# Side-chain edits to a nanobody against a histidine kinase dimerisation domain

A helical surface that mixes oily and charged side chains poses a double problem: a binder must cover the nonpolar groups without burying the polar ones unpartnered. Such a site was presented here by a Verrucomicrobiota protein containing a signal transduction histidine kinase subgroup 3 dimerisation and phosphoacceptor domain.

Target sequence: MSEISKGPGEPSLSAEELYRELHDGLCQSITASLFFAQNLRSRLQKADHRDEGLLDLADKVVNAATNATTDMRVLLKKLASDQPIPGNAAGRKGQD

Starting nanobody: EVQLVESGGGLVQAGGSLRLSCVASGIDVERYLMAWYRQPPGNERDWVATISRKNINYADSVKGRFTVSRDNAKNTLYLQMNSLEPEDTATYYCWDFMDDIWGQGTLVTVSS

Modelled complex:
């Protein structure tokens, strides 16, 4: 099985290209979403007229964004490890 | 092993400048999503800026005042902080997304 083959038909990305697109693009968006959700929650906690329903909703959004960030990390790690590169002997040290 | 070590924090007067460094080992700062966060006293960590191969993004509160850069030869991420305000007082951390690793942090205190 080859993830890297570029068959006919629709455009395809190599595993390395897909990893880089996700890492450089989508990961930034997911991480920014987590930060803004945390900021929103903090502002609601500090508001003079606290809305406990909105605070609960904000907590749920923060949790969902945290899970998305964690899931993305797991996916990227799996994608990076699915296709061993010939000559790759050591983990992180081999690339420095 | 992956390590991140922040430095460059200190006491500075409002309107001043500081440059923070994050020296990385075990990863290439050029290849990975890295970020600066800060934790004001008694508060949660706040996102400051993110850098990837293609993009740099800033939180609105620091945009125009803070600049992220990197020196790939020294494997170091920088945060240049200008026009500092007392609200910028915090412990600043660099963060490696892929390994979910933080440094020990460096304290910045901005006096009015």
């Amino acid at each position: 099985m080859s993830e890297i083959s570029k068959g006919p038909g629709e455009p395809s990305l190599s595993a390395e290209e897909l990893y880089r697109e996700l890492h450089d693009g989508l990961c930034q968006s997911i991480t920014a979403s987590l930060f803004f959700a945390q900021n929103l929650r903090s502002r609601l906690q500090k508001a003079d007229h606290r809305d406990e329903g909105l605070l609960d909703l904000a907590d749920k959004v923060v949790n969902a964004a945290t899970n998305a960030t964690t899931d993305m990390r797991v996916l990227l790690k799996k994608l990076a490890s699915d296709q061993p590169i010939p000559g790759n002997a050591a983990g992180r040290k081999g690339q420095d | 092993e992956v390590q991140l070590v922040e430095s460059g924090g200190g006491l500075v007067q409002a309107g001043g400048s500081l440059r923070l460094s994050c020296v990385a080992s075990g990863i290439d700062v050029e290849r990975y999503l890295m970020a600066w966060y800060r934790q004001p006293p008694g508060n949660e960590r706040d996102w400051v800026a993110t850098i990837s191969r293609k993009n740099i993004n800033y939180a609105d509160s620091v945009k125009g005042r803070f600049t992220v850069s990197r020196d790939n030869a020294k494997n170091t991420l920088y945060l240049q902080m200008n026009s500092l305000e007392p609200e910028d007082t915090a412990t600043y951390y660099c963060w490696d997304f892929m390994d979910d690793i933080w440094g020990q942090g460096t304290l910045v205190t901005v006096s009015s």

All structures and binding effects described here were computed, and none was measured. Residues are numbered sequentially along each chain, without an antibody numbering scheme. Each round edited the working design, meaning the best binder found up to that point.

## Round 1: Asn57 to Gln

Relative to the starting nanobody, Asn57 to Gln was predicted to bind better. This CDR2 residue gave up a hydrogen bond to target Gln28 and only grazed target Ala32, so its contacts did not explain the gain. Gln57 was carried forward.

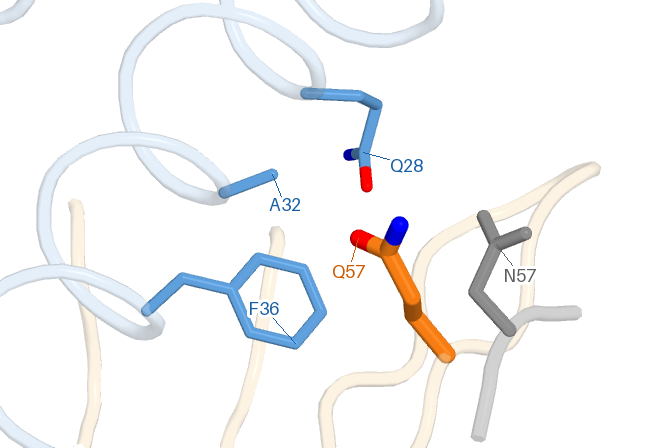
Asn57 to Gln near target Gln28, Ala32 and Phe36, with the old side chain gray, the new one orange and target residues blue. Throughout, dashed lines are the polar contacts of just the one model drawn; the text counts only contacts that most of the models share.

## Round 2: Ser52 to Asn

For Ser52 to Asn, the computed verdict was a loss. Both side chains hydrogen-bonded to target Gln28 from CDR2, while binder Met98 lost its packing against target Lys77. The larger amide may have fitted less comfortably than a small hydroxyl, and Ser52 stayed.

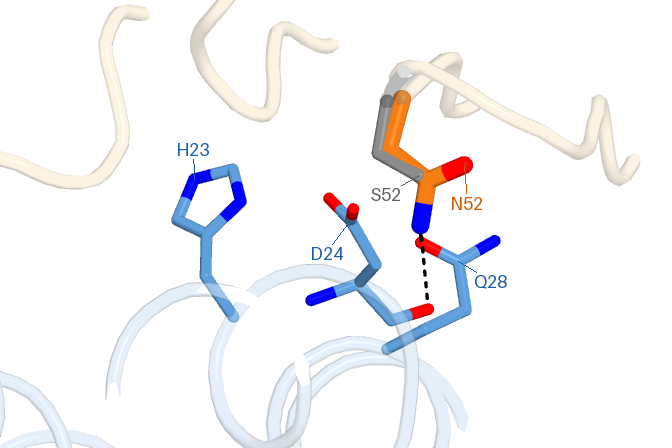
Ser52 to Asn beside target His23, Asp24 and Gln28.

## Round 3: Leu33 to Thr

With Leu33 to Thr, predicted recognition of the target deteriorated. The CDR1 leucine had packed against target Thr31 and made a backbone hydrogen bond to target His23, whereas threonine merely brushed target Gln28. It was probably too short, and was discarded.

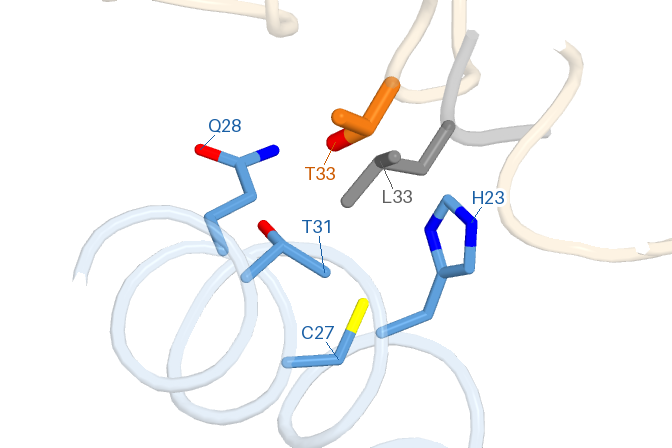
Leu33 to Thr beside target His23, Cys27, Gln28 and Thr31.

## Round 4: Phe97 to Glu

Judged against the working design, Phe97 to Glu greatly diminished predicted binding. The CDR3 ring had lain against target Cys27, Thr31, Thr69, Arg73 and Leu76, with its backbone hydrogen-bonded to Arg73. The glutamate variant could not be placed reliably, plausibly because a charge had replaced the ring in a largely nonpolar patch.

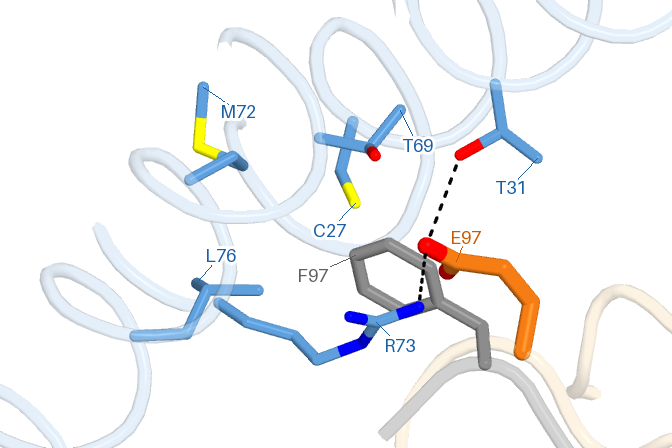
Phe97 to Glu among target Cys27, Thr31, Thr69, Met72, Arg73 and Leu76.

## Round 5: Asp100 to Glu

Asp100 to Glu came out worse in the prediction. The longer CDR3 acid kept its packing on target Arg73 and added a salt bridge, but binder Phe97 lost contact with target Thr69. The ion pair may have come at the expense of the ring's fit, and Asp100 remained.

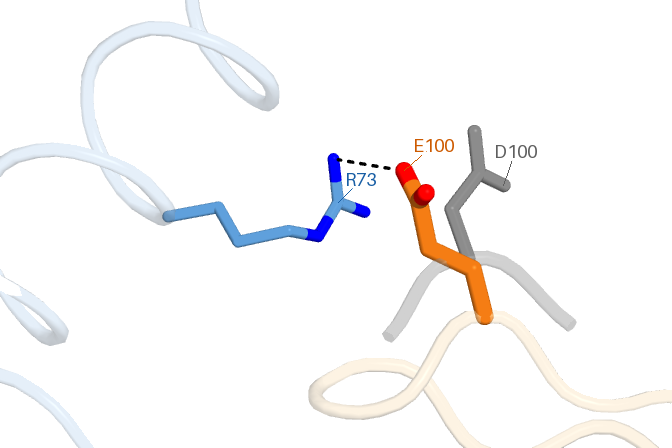
Asp100 to Glu beside target Arg73.

## Round 6: Tyr32 to Asp and Thr50 to Asn

Together, Tyr32 to Asp and Thr50 to Asn registered a predicted gain. In CDR1, tyrosine had skimmed target Tyr19 and His23, and aspartate skimmed only His23. In CDR2, asparagine packed on target Phe35 as threonine had. Binder Ala35, Trp47 and Lys54 gained packing on target Phe35, Asn39 and Asp24, respectively, although binder Leu33 lost its backbone bond to target His23. This round could not apportion credit, and both edits were kept.

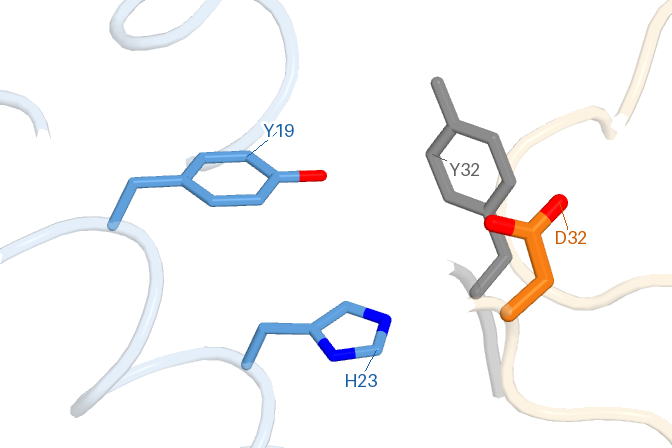
Tyr32 to Asp near target Tyr19 and His23.

## Round 7: Phe97 to Tyr

After Phe97 to Tyr, modelled recognition continued essentially unaltered. Tyrosine added hydrogen bonds to the target backbone at Thr69 and Arg73 but left target Leu76. In the framework, binder Asp46 and Trp47 lost their hydrogen bonds to target Asn39. Gains and losses apparently balanced, and Phe97 stayed.

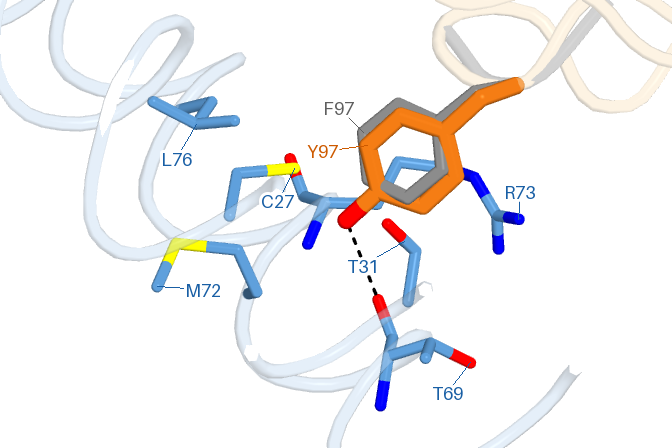
Phe97 to Tyr among target Cys27, Thr31, Thr69, Met72, Arg73 and Leu76.

## Round 8: Leu33 to Ser

Compared with the working design, Leu33 to Ser conferred weaker predicted binding. Serine traded packing on target Gln28 and Thr31 for a hydrogen bond to Gln28, and the framework bonds to target Asn39 disappeared. As with threonine, a short polar group seemed a poor substitute for hydrocarbon bulk.

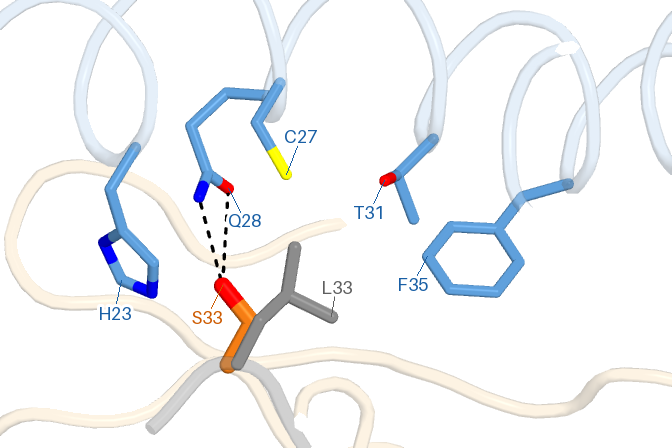
Leu33 to Ser beside target His23, Cys27, Gln28, Thr31 and Phe35.

## Round 9: Arg31 to Lys and Phe97 to Gly

The pairing of Arg31 to Lys and Phe97 to Gly was predicted to be far worse. No dependable binding arrangement emerged. The CDR1 arginine had only grazed target His23, so removal of the well-packed ring was the likelier cause, though the edits were not separated.

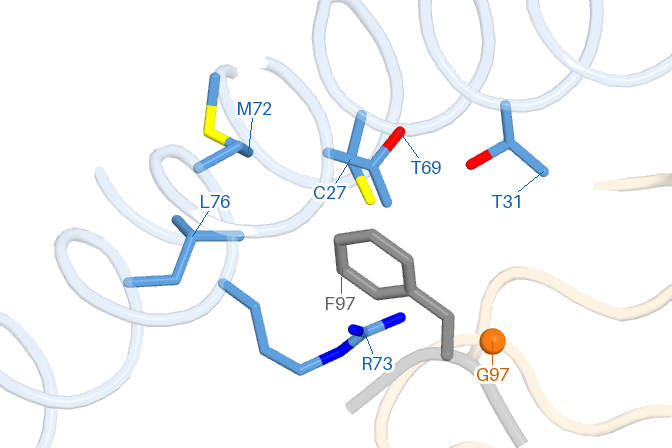
Phe97 to Gly among target Cys27, Thr31, Thr69, Met72, Arg73 and Leu76.

## Round 10: Ile27 to Thr and Ser52 to Thr

The computed verdict on Ile27 to Thr with Ser52 to Thr was a loss. Binder position 27, in CDR1, made no consistent contact in either form. Thr52 packed on target Asp24 and Gln28 but lacked serine's hydrogen bond, and framework contacts with target Gln38, Asn39 and Arg41 were lost. Either edit could have contributed, and neither was kept.

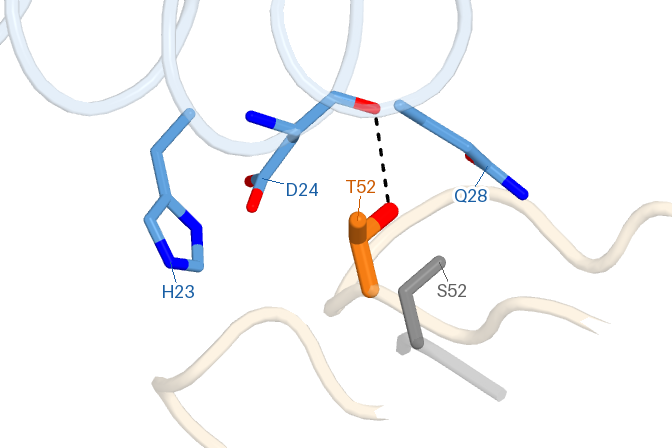
Ser52 to Thr beside target His23, Asp24 and Gln28.

## Round 11: Leu33 to Ile

Leu33 to Ile left predicted recognition about the same. Isoleucine still packed on target Gln28 and exchanged target Thr31 for Cys27, suggesting that nonpolar bulk mattered more than exact branching. Binder Asp99 gained a salt bridge to target Lys77, but Leu33 was retained.

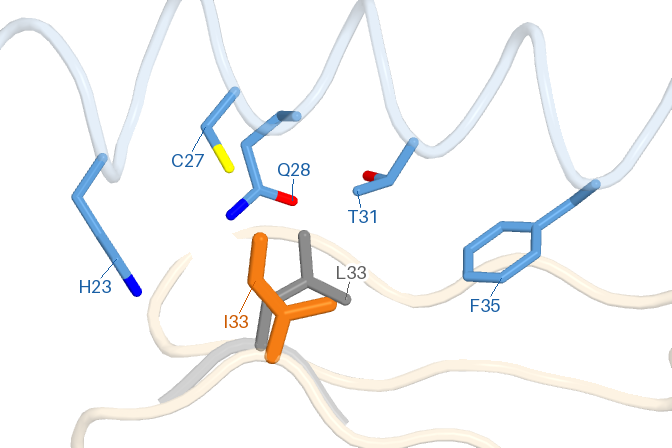
Leu33 to Ile beside target His23, Cys27, Gln28, Thr31 and Phe35.

## Round 12: Arg31 to Ser

Set against the working design, Arg31 to Ser conferred improved predicted binding. Both residues made only glancing contact with target His23. The salt bridge from binder Asp99 to target Lys77 appeared, but it had brought no net gain in the previous round. Removing a positive charge may have helped, since this arginine had lain near target Arg20 in the starting complex. Ser31 was carried forward.

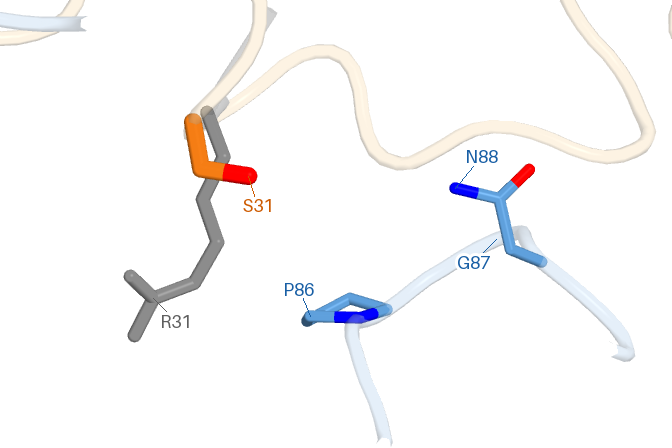
Arg31 to Ser, shown with target Pro86, Gly87 and Asn88.

## Round 13: Ile27 to Thr and Phe97 to Tyr

Ile27 to Thr combined with Phe97 to Tyr was modelled as worse. Binder position 27 again made no lasting contact. Tyrosine bonded to the target backbone as before but gave up target Met72 and Leu76, both of which phenylalanine now reached. The pair was discarded.

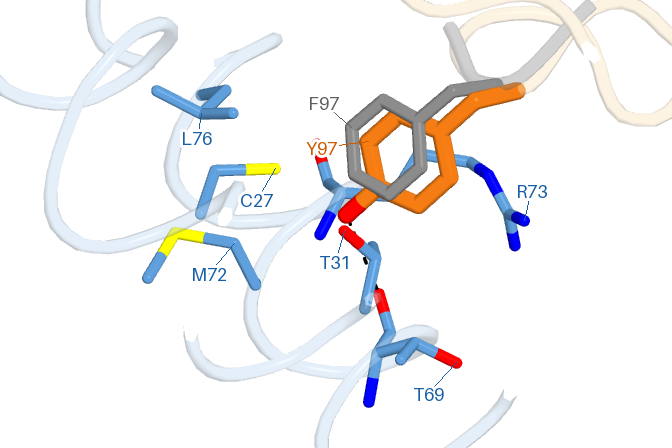
Phe97 to Tyr among target Cys27, Thr31, Thr69, Met72, Arg73 and Leu76.

## Round 14: Phe97 to Tyr

On its own, Phe97 to Tyr amounted to a predicted loss. Packing on target Met72 and Leu76 again vanished, as did framework bonds to target Asn39 and Arg41. An edit that was neutral in round 7 had become costly, perhaps because phenylalanine now had more packing to lose.

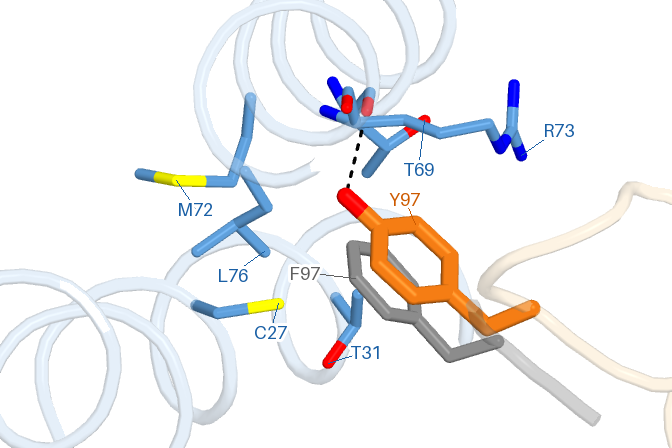
Phe97 to Tyr among target Cys27, Thr31, Thr69, Met72, Arg73 and Leu76.

## Round 15: Asp28 to Thr and Phe97 to Tyr

When Asp28 to Thr accompanied Phe97 to Tyr, expected recognition declined. Binder position 28, in CDR1, had no stable target contact before or after. Tyrosine repeated its trade of packing for hydrogen bonds, which could by itself account for the result. Neither edit was kept.

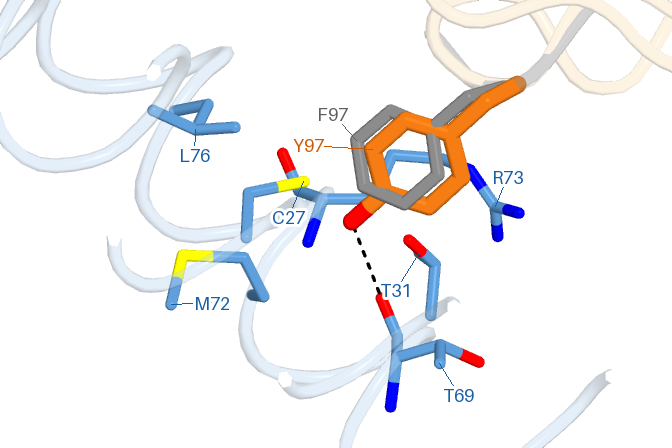
Phe97 to Tyr among target Cys27, Thr31, Thr69, Met72, Arg73 and Leu76.

## Round 16: Ser31 to Gln and Phe97 to Ser

Against the working design, Ser31 to Gln with Phe97 to Ser sharply reduced predicted binding. Gln31 gained a backbone hydrogen bond to target His23. Ser97 kept the backbone bond to target Arg73 but none of the ring's packing. That loss probably dominated, although neither edit was tested alone.

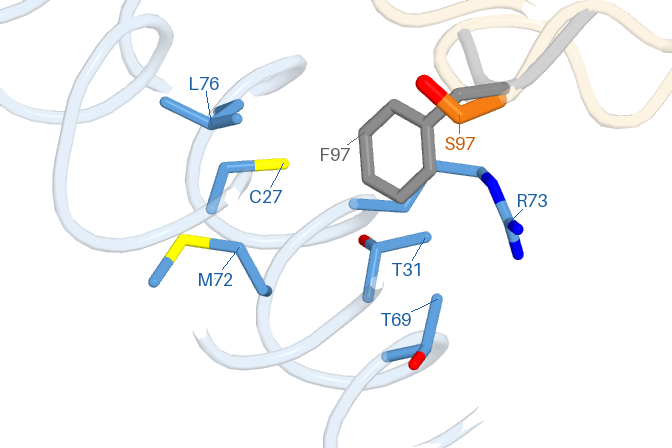
Phe97 to Ser among target Cys27, Thr31, Thr69, Met72, Arg73 and Leu76.

## Round 17: Ala59 to Asn

Ala59 to Asn fared far worse in the prediction. Both CDR2 residues only brushed target Asn39, but binder Asp46 and Trp47 lost their hydrogen bonds to it, and Trp47 its packing there too. The larger side chain may have disturbed this cluster, and Ala59 stayed.

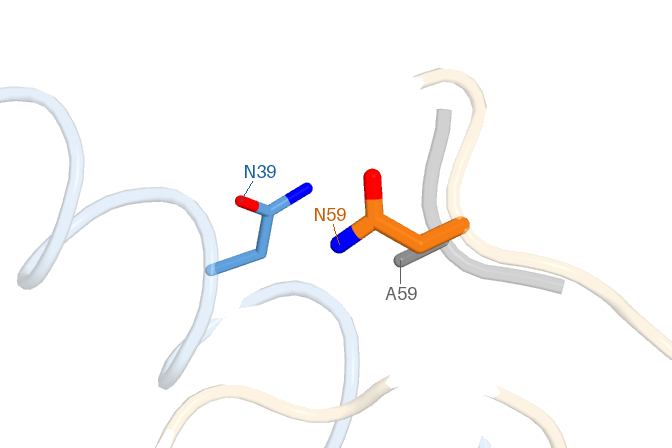
Ala59 to Asn beside target Asn39.

## Round 18: Gln57 to Tyr

For Gln57 to Tyr, the computed verdict was a large loss. Tyrosine packed on target Ala32 and Phe36, which glutamine had only skimmed. The contacts did not explain the penalty, though a rigid ring may have been hard to accommodate. Gln57 remained.

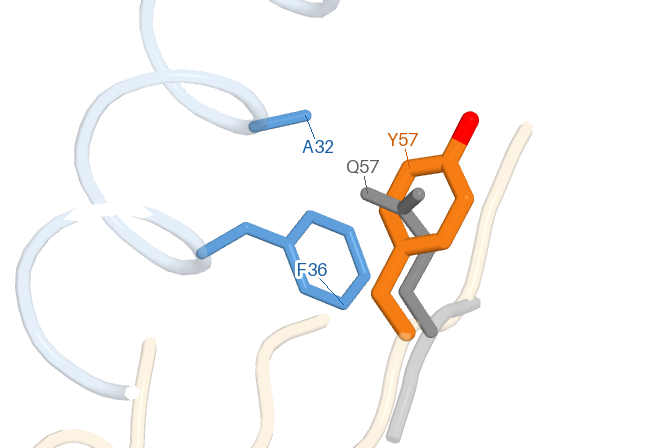
Gln57 to Tyr beside target Ala32 and Phe36.

## Round 19: Asn50 to Thr

With the reversion Asn50 to Thr, predicted recognition deteriorated. Threonine scarcely reached target Phe35, and binder Ala35 also lost its packing on that ring. This suggested that asparagine had contributed to the gain in round 6, and it was retained.

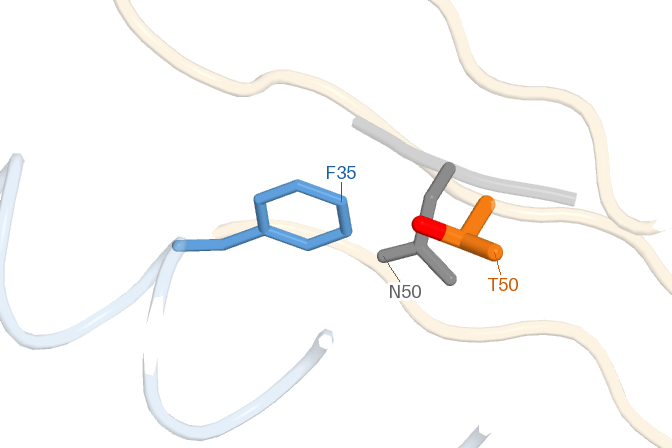
Asn50 to Thr beside target Phe35.

## The final design

The best design emerged from round 12 and carried Arg31 to Ser, Tyr32 to Asp, Thr50 to Asn and Asn57 to Gln. It was predicted to bind far better than the starting nanobody, with a confidently modelled interface.

Final sequence: EVQLVESGGGLVQAGGSLRLSCVASGIDVESDLMAWYRQPPGNERDWVANISRKNIQYADSVKGRFTVSRDNAKNTLYLQMNSLEPEDTATYYCWDFMDDIWGQGTLVTVSS

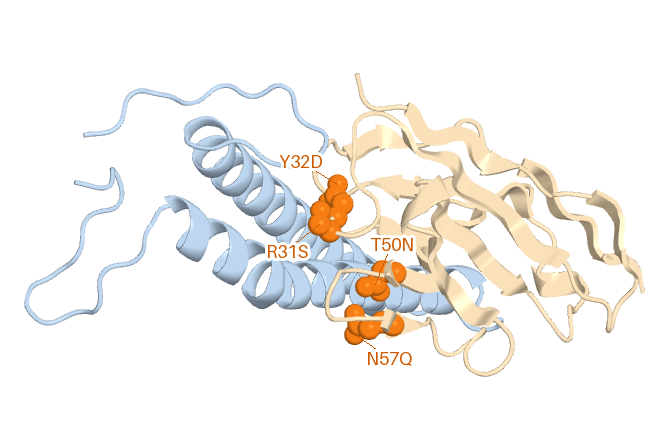
The final complex, with the target pale blue, the binder pale orange and side chains that differ from the start as orange spheres.

## What the predictions favored

The predictions favored phenylalanine at binder position 97, against target Cys27, Thr31, Thr69, Met72, Arg73 and Leu76. Tyrosine at best matched it, and every design lacking a ring there fared far worse. A second nonpolar center, target Phe35, was covered by binder Ala35, Tyr37, Trp47, Trp95 and Asn50, the last preferred over threonine. Binder position 33 called for leucine or isoleucine, and position 52 for a small serine bonded to target Gln28.

Around these centers, binder Glu44, Arg53, Asp99 and Asp100 formed salt bridges with target Arg41, Asp24, Lys77 and Arg73, respectively, while binder Asp46 and Trp47 hydrogen-bonded to target Asn39. At the binder's lightly contacting positions, the predictions preferred serine to arginine at 31, glutamine to asparagine or tyrosine at 57, and alanine to asparagine at 59. They argued against lengthening binder Asp100 and against giving up nonpolar packing for an extra hydrogen bond.